Biochemist: Which surface of the target, a bacterial 4-hydroxybenzoyl-CoA thioesterase, does this 65-residue minibinder cover?

The target sequence is: MKKISAETIIEVPFYDLDPMNVVWHGNYIKYLEVSRCDLLSKIGYTYDDMKSDGFAYPVATMDLKFIKPSTFAQKLKIVTEILDVEPALNIKYEIFDAETNEKIFKAKSMQICVDIKTRESAYAAPERFIEKLREYEV

The starting binder is: SDDDDPEDEANQRLLLRIHRLFAEAYGAEQALVIKAGDEIDIFLTLKDGSERQFRYPIEAFDPLR

Backbone model:
């Protein structure tokens, strides 16, 4: 299968720091969301497209691994890769210092497809999502 | 390598078990389970729109392993 991934650059804002002048752990989740939205946009199947098709993809679990701290004005390179899409959307994230390429943070997330009207879990990906993913696979 | 933590699969199964446990116990509309190091955070959105949050050391869930 073709690797489905993207790189996203963010700059750490001053508001994201805790009193020790490092990014508060919870703000990494925000960075992951930015990078995930960037990847889905590049695939051509955004959360708005999911909603239009009658589906939502709530995050069910996250596993966060903090390797090195980051701070104000640091540029972070986030590499986001789709691992699996059925029965759930599994995504791997790696964050590097964009200048030194040192590893900062790792995470994995799982999102479960939910039919918006019935509120029931679907263990298959929407057809249009699969079609867009196949356009990236050889 | 660092990219393939041997515990990742076991952790994923544990997190899903926690997700199911809390979603069912509270009849939650949505549930999110986050492992941050040795800490488990659980966020629930209930059917009436109210929100609940729980925080446990990961060892609290050893019986679910």
């Amino acid at each position: 299968m073709k690797k489905i991934s993207a790189e996203t650059i963010i700059e750490v804002p001053f508001y994201d720091l805790d009193p020790m002048n490092v990014v508060w752990h919870g703000n990494y989740i925000k960075y992951l969301e930015v990078s995930r939205c960037d990847l889905l946009s590049k695939i051509g199947y955004t959360y708005d497209d999911m909603k239009s098709d009658g589906f939502a993809y709530p995050v069910a679990t996250m596993d966060l691994k903090f390797i090195k701290p980051s701070t104000f004005a640091q540029k972070l390179k986030i590499v986001t890769e789709i691992l699996d899409v059925e029965p759930a959307l599994n995504i791997k994230y790696e964050i590097f210092d964009a200048e030194t390429n040192e590893k900062i943070f790792k995470a994995k997330s799982m999102q479960i497809c939910v039919d918006i009207k019935t509120r029931e879990s679907a263990y298959a990906a929407p057809e249009r999502f699969i079609e867009k993913l196949r356009e990236y696979e050889v | 390598s660092d990219d393939d933590d041997p515990e990742d699969e076991a952790n994923q199964r544990l997190l899903l078990r926690i997700h199911r446990l809390f979603a069912e116990a509270y009849g939650a509309e949505q549930a999110l389970v986050i492992k941050a190091g040795d800490e488990i955070d659980i966020f629930l959105t209930l059917k009436d729109g109210s929100e609940r949050q729980f925080r446990y050391p990961i060892e609290a869930f050893d019986p679910l392993r």

Structural biologist: It covers a strand edge, roughly target Val59 to Phe66, and the adjoining sheet face. The binder's first strand pairs with that edge through backbone hydrogen bonds from Val33, Lys35 and the following loop's Gly37, while its first helix lies across the sheet. All structures and binding outcomes here are computer predictions, not measurements. Each trial is compared with the template, the best design up to that point.

Biochemist: What happens with threonine in place of binder Asp8?

Structural biologist: Asp8, on the first helix, forms salt bridges with target Lys65 and Lys108, though it lies near the like-charged Asp63. The variant underperforms in silico. Threonine hydrogen-bonds to Lys65 and rests against Lys108, probably a poor exchange for charge pairing. Binder Gly37 also loses its backbone bond, and Gln12 its contact with target Met110.

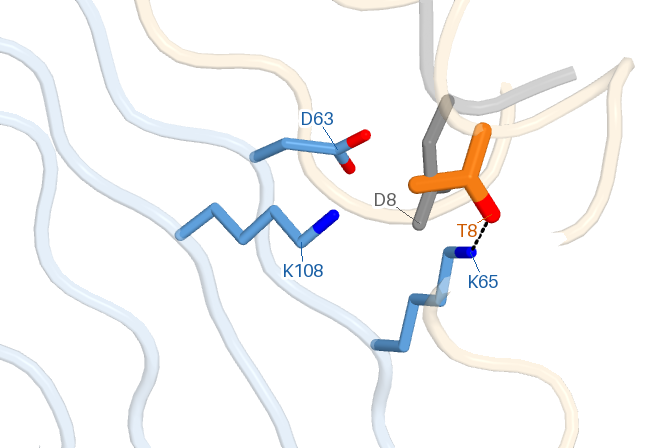
Threonine (orange) in place of binder Asp8 (gray), with target Asp63, Lys65 and Lys108 in blue. Here and below, any dashes link polar atoms that lie close in one sampled model; the text goes by what most predictions agree on, which may be fewer bonds.

Biochemist: And glutamate in place of binder Leu15?

Structural biologist: This helix leucine lies against target Thr61 and Asp63. The predicted loss is large, and the binder cannot be placed reliably. Plausibly, burying a negative charge beside Asp63 costs too much.

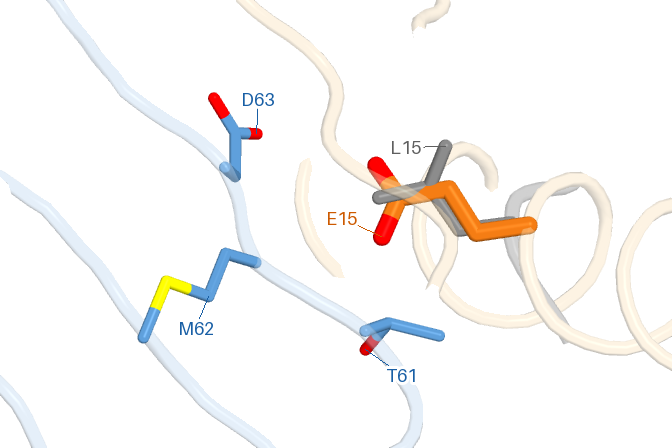
Glutamate in place of binder Leu15, with target Thr61, Met62 and Asp63.

Biochemist: What about glutamine in place of binder Ala36?

Structural biologist: Ala36 ends the pairing strand and touches target Phe66. The variant is predicted to bind more weakly. Glutamine reaches target Leu64 as well, but binder Gly37 loses its backbone bond and Asp8 its bridge to target Lys108. The longer side chain may nudge the binder out of position.

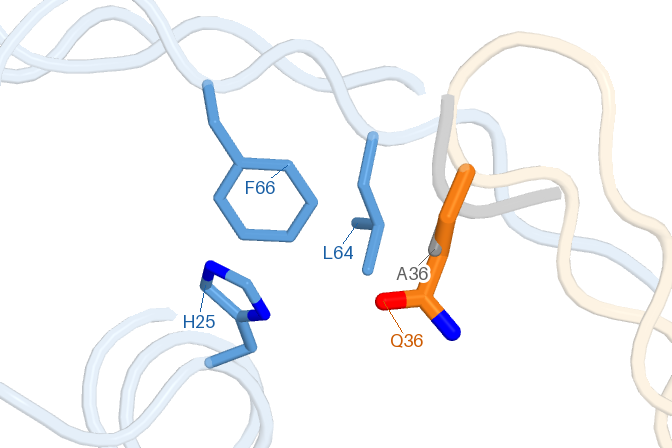
Glutamine in place of binder Ala36, with target His25, Leu64 and Phe66.

Biochemist: Suppose the binder has leucine in place of Asp8 and glutamine in place of Leu32.

Structural biologist: Asp8 pairs with the target lysines, while Leu32, on the strand, sits against target Val59 and Thr61. The predicted effect is strongly negative, leaving no trustworthy binding arrangement. Removing the charge or making a hydrophobic contact polar could each be responsible.

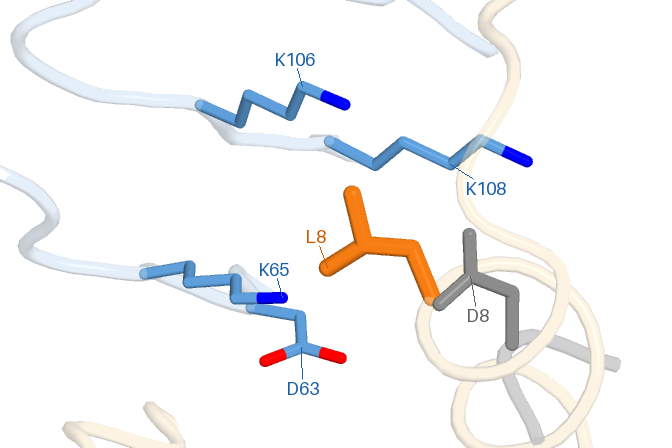
Leucine in place of binder Asp8, with target Asp63, Lys65, Lys106 and Lys108.

Biochemist: How does glutamate in place of binder Asp5 fare?

Structural biologist: Asp5 lies in the opening loop, without persistent target contact. The replacement is predicted to be deleterious. Glutamate makes no lasting contact either, so the contacts leave this unexplained.

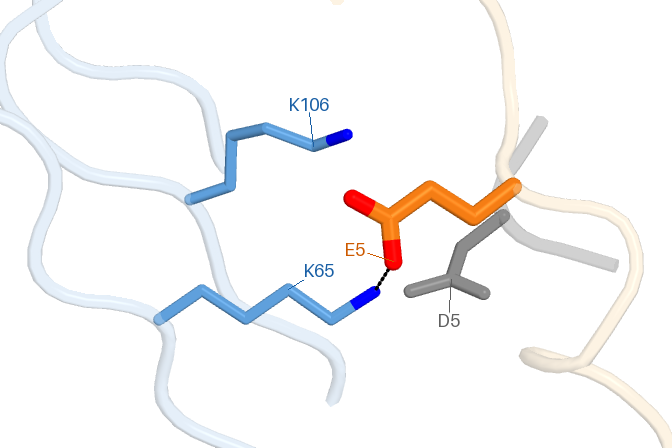
Glutamate in place of binder Asp5, with target Lys65 and Lys106.

Biochemist: And glycine in place of binder Ala36?

Structural biologist: That removes the methyl group resting on target Phe66. It is a predicted loss. Glycine only grazes target Leu64 and Phe66, and its flexibility may loosen the strand. Together with the glutamine trial, this suggests a spot suited to a small side chain.

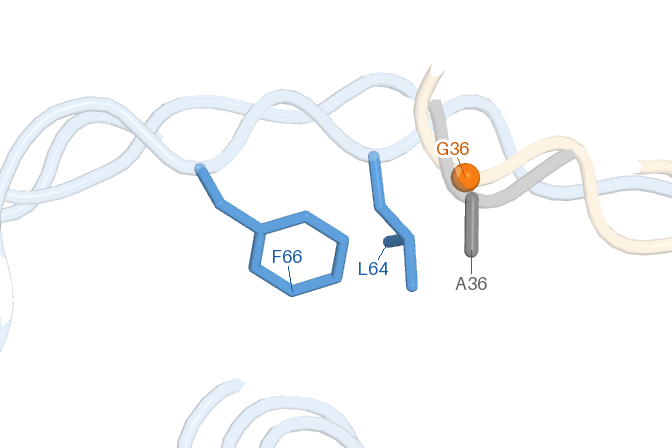
Glycine in place of binder Ala36, with target Leu64 and Phe66.

Biochemist: What does phenylalanine in place of binder Leu32 do?

Structural biologist: The leucine contacts target Val59 and Thr61. This replacement is predicted to be neutral and is not kept. The ring retains both partners and adds target Met62, while binder Gly37 loses its backbone bond. There seems to be room for a larger hydrophobic residue, without net benefit.

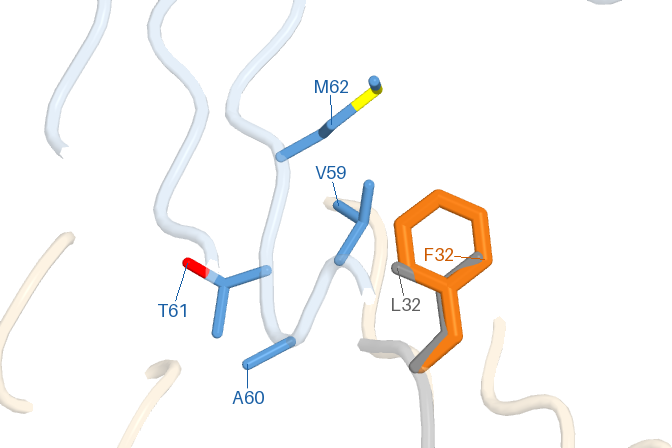
Phenylalanine in place of binder Leu32, with target Val59, Ala60, Thr61 and Met62.

Biochemist: How about valine in place of binder Lys35?

Structural biologist: Lys35 bonds through its backbone to target Met62 and Leu64, and its side chain lies along Asp63, forming a salt bridge. The variant underperforms in silico. Valine keeps those backbone bonds and touches Asp63, which gains a hydrogen bond from binder Asn11. However, the salt bridge and binder Gly37's backbone bond disappear, which likely outweighs valine's preference for strands.

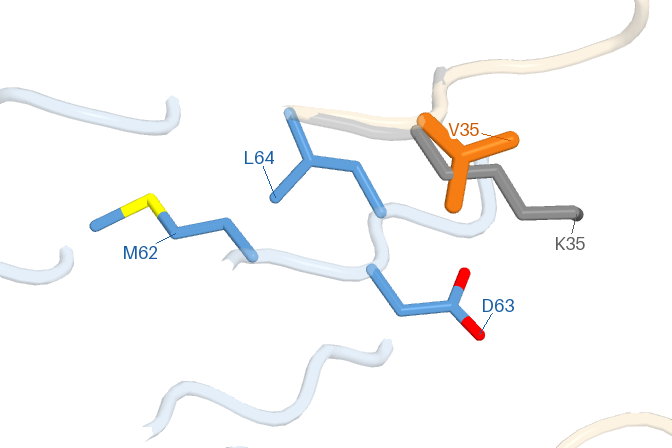
Valine in place of binder Lys35, with target Met62, Asp63 and Leu64.

Biochemist: And tyrosine in place of binder His19?

Structural biologist: His19, on the first helix, touches target Ala60. The variant is predicted to bind more tightly and becomes the template. Tyrosine keeps that contact and extends to target Ile112, so its longer side chain probably covers more of this hydrophobic patch.

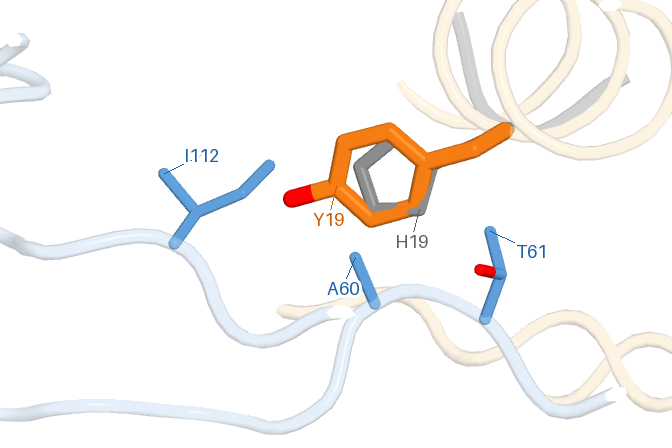
Tyrosine in place of binder His19, with target Ala60, Thr61 and Ile112.

Biochemist: What about lysine in place of binder Ile58?

Structural biologist: Ile58 belongs to the second helix and has no stable target contact. The predicted effect is positive, so Lys58 joins the template. Lysine has no regular partner either, although binder Asn11 now hydrogen-bonds to target Asp63. Any benefit seems indirect, and the contacts do not establish its cause.

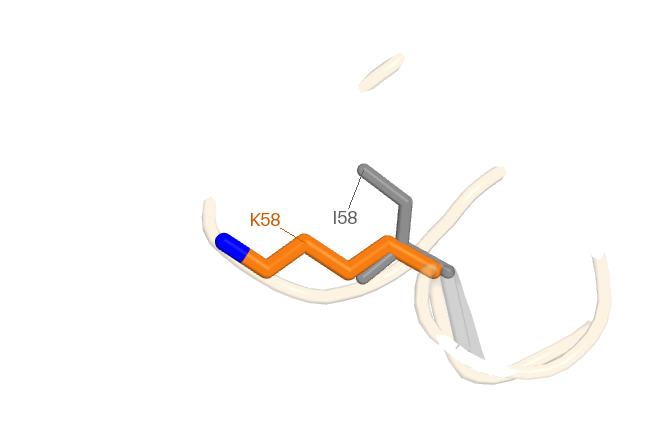
Lysine in place of binder Ile58, with no target residue near enough to draw.

Biochemist: What follows from asparagine in place of binder Asp2?

Structural biologist: Asp2, in the opening loop, has no consistent target partner in this template. Predicted binding is essentially unchanged. Asparagine finds no partner either, and the aspartate stays.

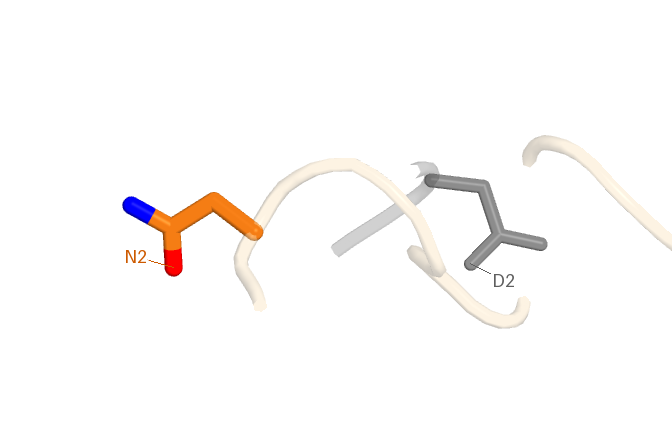
Asparagine in place of binder Asp2, with the old binder overlaid on the new pose and no target residue near enough to draw.

Biochemist: And phenylalanine in place of binder Glu9?

Structural biologist: Although next to Asp8 on the helix, Glu9 does not steadily engage the target. The replacement is neutral in silico, leaving the template as it is. The ring also stays unengaged, presumably because this position offers it no target surface to cover.

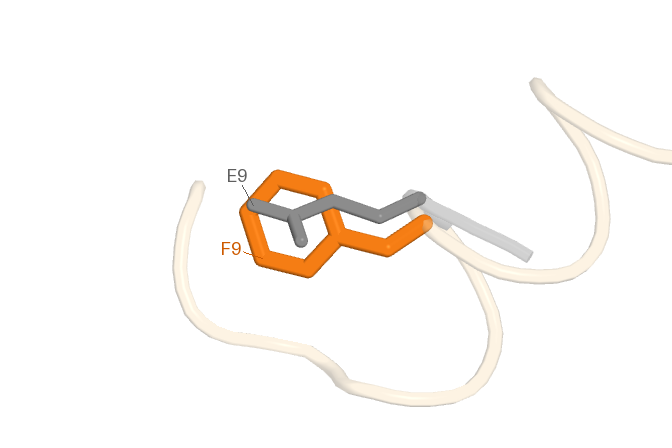
Phenylalanine in place of binder Glu9, with no target residue within drawing range.

Biochemist: What if the binder has threonine in place of Lys35 and aspartate in place of Gly37?

Structural biologist: Both original residues bond to the target backbone, and Lys35 also pairs with target Asp63. The variant is predicted to bind far more weakly. Threonine keeps its backbone bonds but lacks the salt bridge, while aspartate loses glycine's bond and merely brushes target Leu64 and Phe66. Binder Asp8 also parts from target Lys108. Either replacement, or both, may account for the loss.

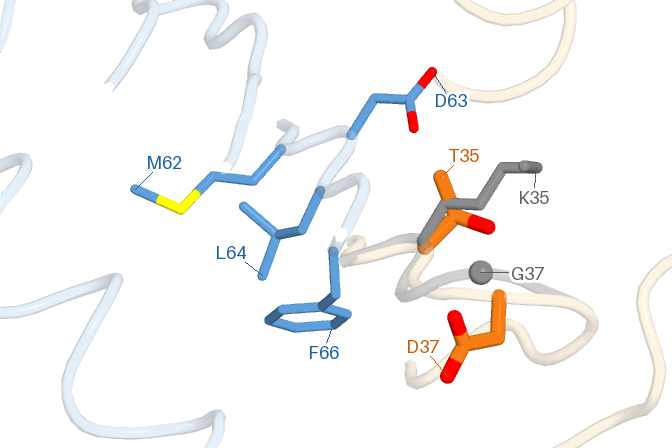
Threonine and aspartate in place of binder Lys35 and Gly37, with target Met62, Asp63, Leu64 and Phe66.

Biochemist: How does the binder fare with methionine in place of Gln12 and tyrosine in place of Asp41?

Structural biologist: Gln12, on the first helix, hydrogen-bonds to target Asn90 and touches Met110. Asp41, on the binder's second strand, has no sustained target contact. The pair outperforms the template in silico, and both are carried forward. Methionine settles against target Lys108 and Ser109, binder Asp8 switches its bridge from Lys108 to target Lys106, and the tyrosine finds no steady partner. Methionine's flexible, nonpolar chain may suit the sheet face, but this trial cannot separate the replacements.

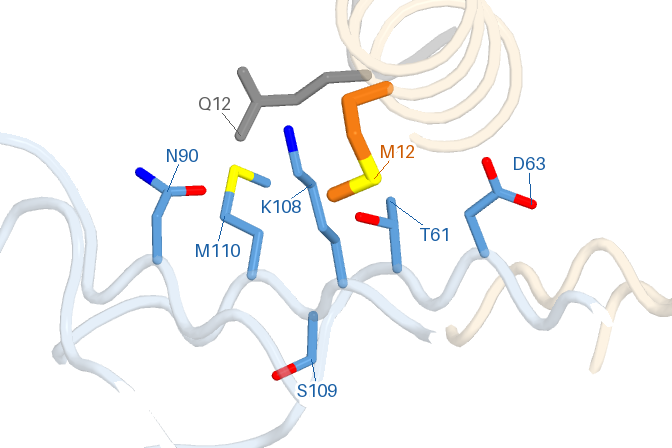
Methionine in place of binder Gln12, with target residues including Asn90, Lys108, Ser109 and Met110.

Biochemist: And with arginine in place of binder Glu29, plus glutamate in place of Val33?

Structural biologist: Glu29 forms a salt bridge with target Arg119, and Val33 pairs with the backbone of target Ala60 and Met62. The combination is predicted to be strongly deleterious, and no dependable complex emerges. Arginine could repel Arg119, and glutamate favors strands less than valine does, but their shares are unknown.

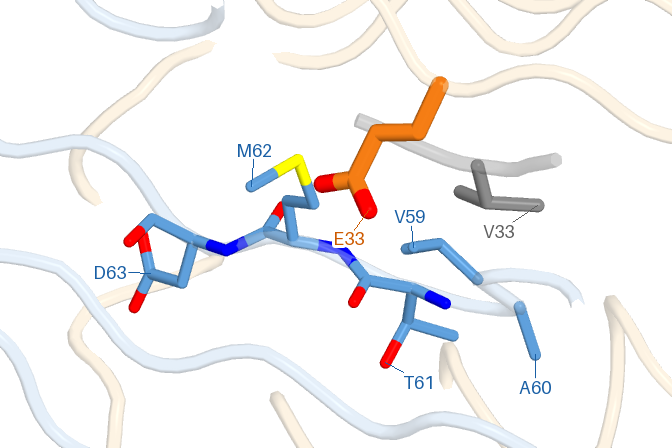
Glutamate in place of binder Val33, overlaid on the earlier design's pose, with target Val59 through Asp63.

Biochemist: What about arginine in place of binder Ala36?

Structural biologist: The alanine still rests on target Phe66. The predicted loss is large. Arginine keeps that contact and hydrogen-bonds to target His25, but contacts elsewhere rearrange: binder Asp5 pairs with target Lys65, Asp8 returns from target Lys106 to Lys108, and Asn11 releases target Asp63. As with glutamine, a long side chain seems to shift the binder, despite adding contacts.

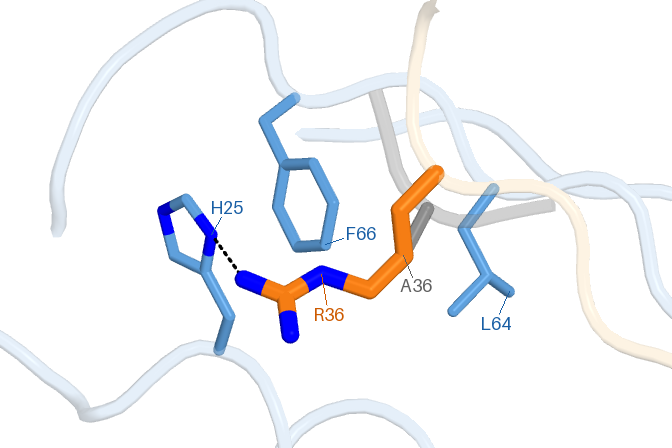
Arginine in place of binder Ala36, with target His25, Leu64 and Phe66.

Biochemist: And tyrosine in place of binder Lys35?

Structural biologist: The lysine supplies strand pairing and the salt bridge to target Asp63. This variant greatly underperforms in silico. Tyrosine preserves its backbone bonds and touches Asp63, and binder Ala36 reaches target Leu64, but the bridge and binder Gly37's bond are gone. Valine loses the same interactions, suggesting that positive charge matters here.

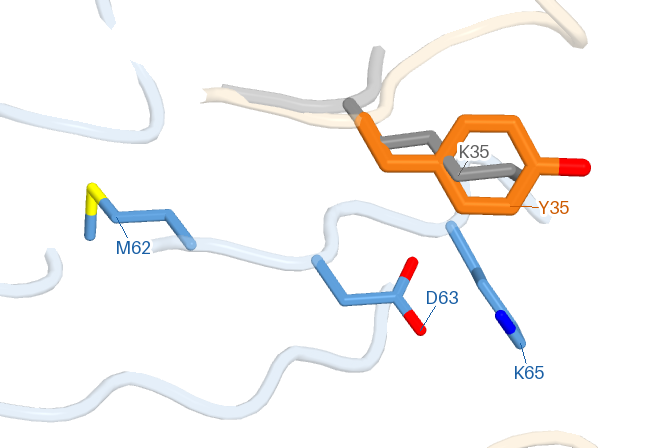
Tyrosine in place of binder Lys35, with target Met62, Asp63 and Lys65.

Biochemist: What does phenylalanine in place of binder Ile34 do?

Structural biologist: Ile34, on the pairing strand, nestles against target Met62 and Leu64. Much weaker binding is predicted. The ring keeps Met62 and reaches Ile29 on a target helix, but leaves Leu64, which also loses its bond to binder Gly37. The compact, branched isoleucine probably lets the strands sit together better.

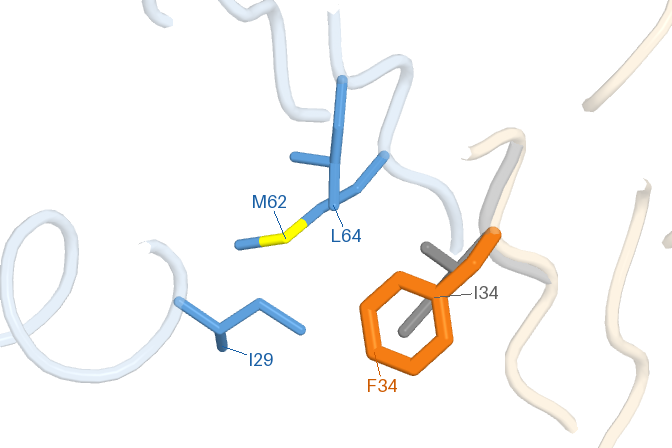
Phenylalanine in place of binder Ile34, with target Ile29, Met62 and Leu64.

Biochemist: Which design comes out best overall?

Structural biologist: The template carrying Met12, Tyr19, Tyr41 and Lys58. It far outperforms the starting binder in silico, and its interface is modelled with confidence.

Its sequence is: SDDDDPEDEANMRLLLRIYRLFAEAYGAEQALVIKAGDEIYIFLTLKDGSERQFRYPKEAFDPLR

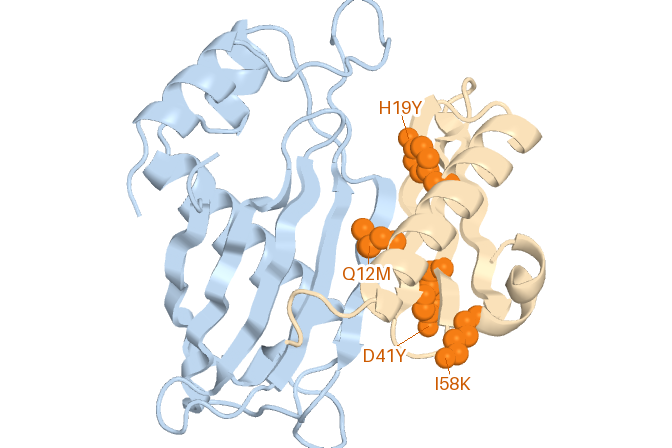
The final complex, with the target pale blue, the binder pale orange and side chains that differ from the start as orange spheres.

Biochemist: So what does this target want from a binder?

Structural biologist: The predictions favor a strand paired with target Ala60, Met62 and Leu64 through the backbone of binder Val33, Lys35 and Gly37. Along it, they prefer leucine or phenylalanine at 32, isoleucine at 34, lysine at 35 facing target Asp63, and alanine at 36 against target Phe66.

On the binder's helix, they favor an acid at 8 near the target lysines, leucine at 15, and tyrosine at 19 reaching target Ile112. Met12 is supported only together with Tyr41, and Lys58 helps for unclear reasons. Binder Leu16 and Glu29 meet target Met110 and Arg119 respectively, though neither is tested alone.

They disfavor an acid at binder position 15, removing the charge at 8 or 35, phenylalanine at 34, and either glycine or a long side chain at 36.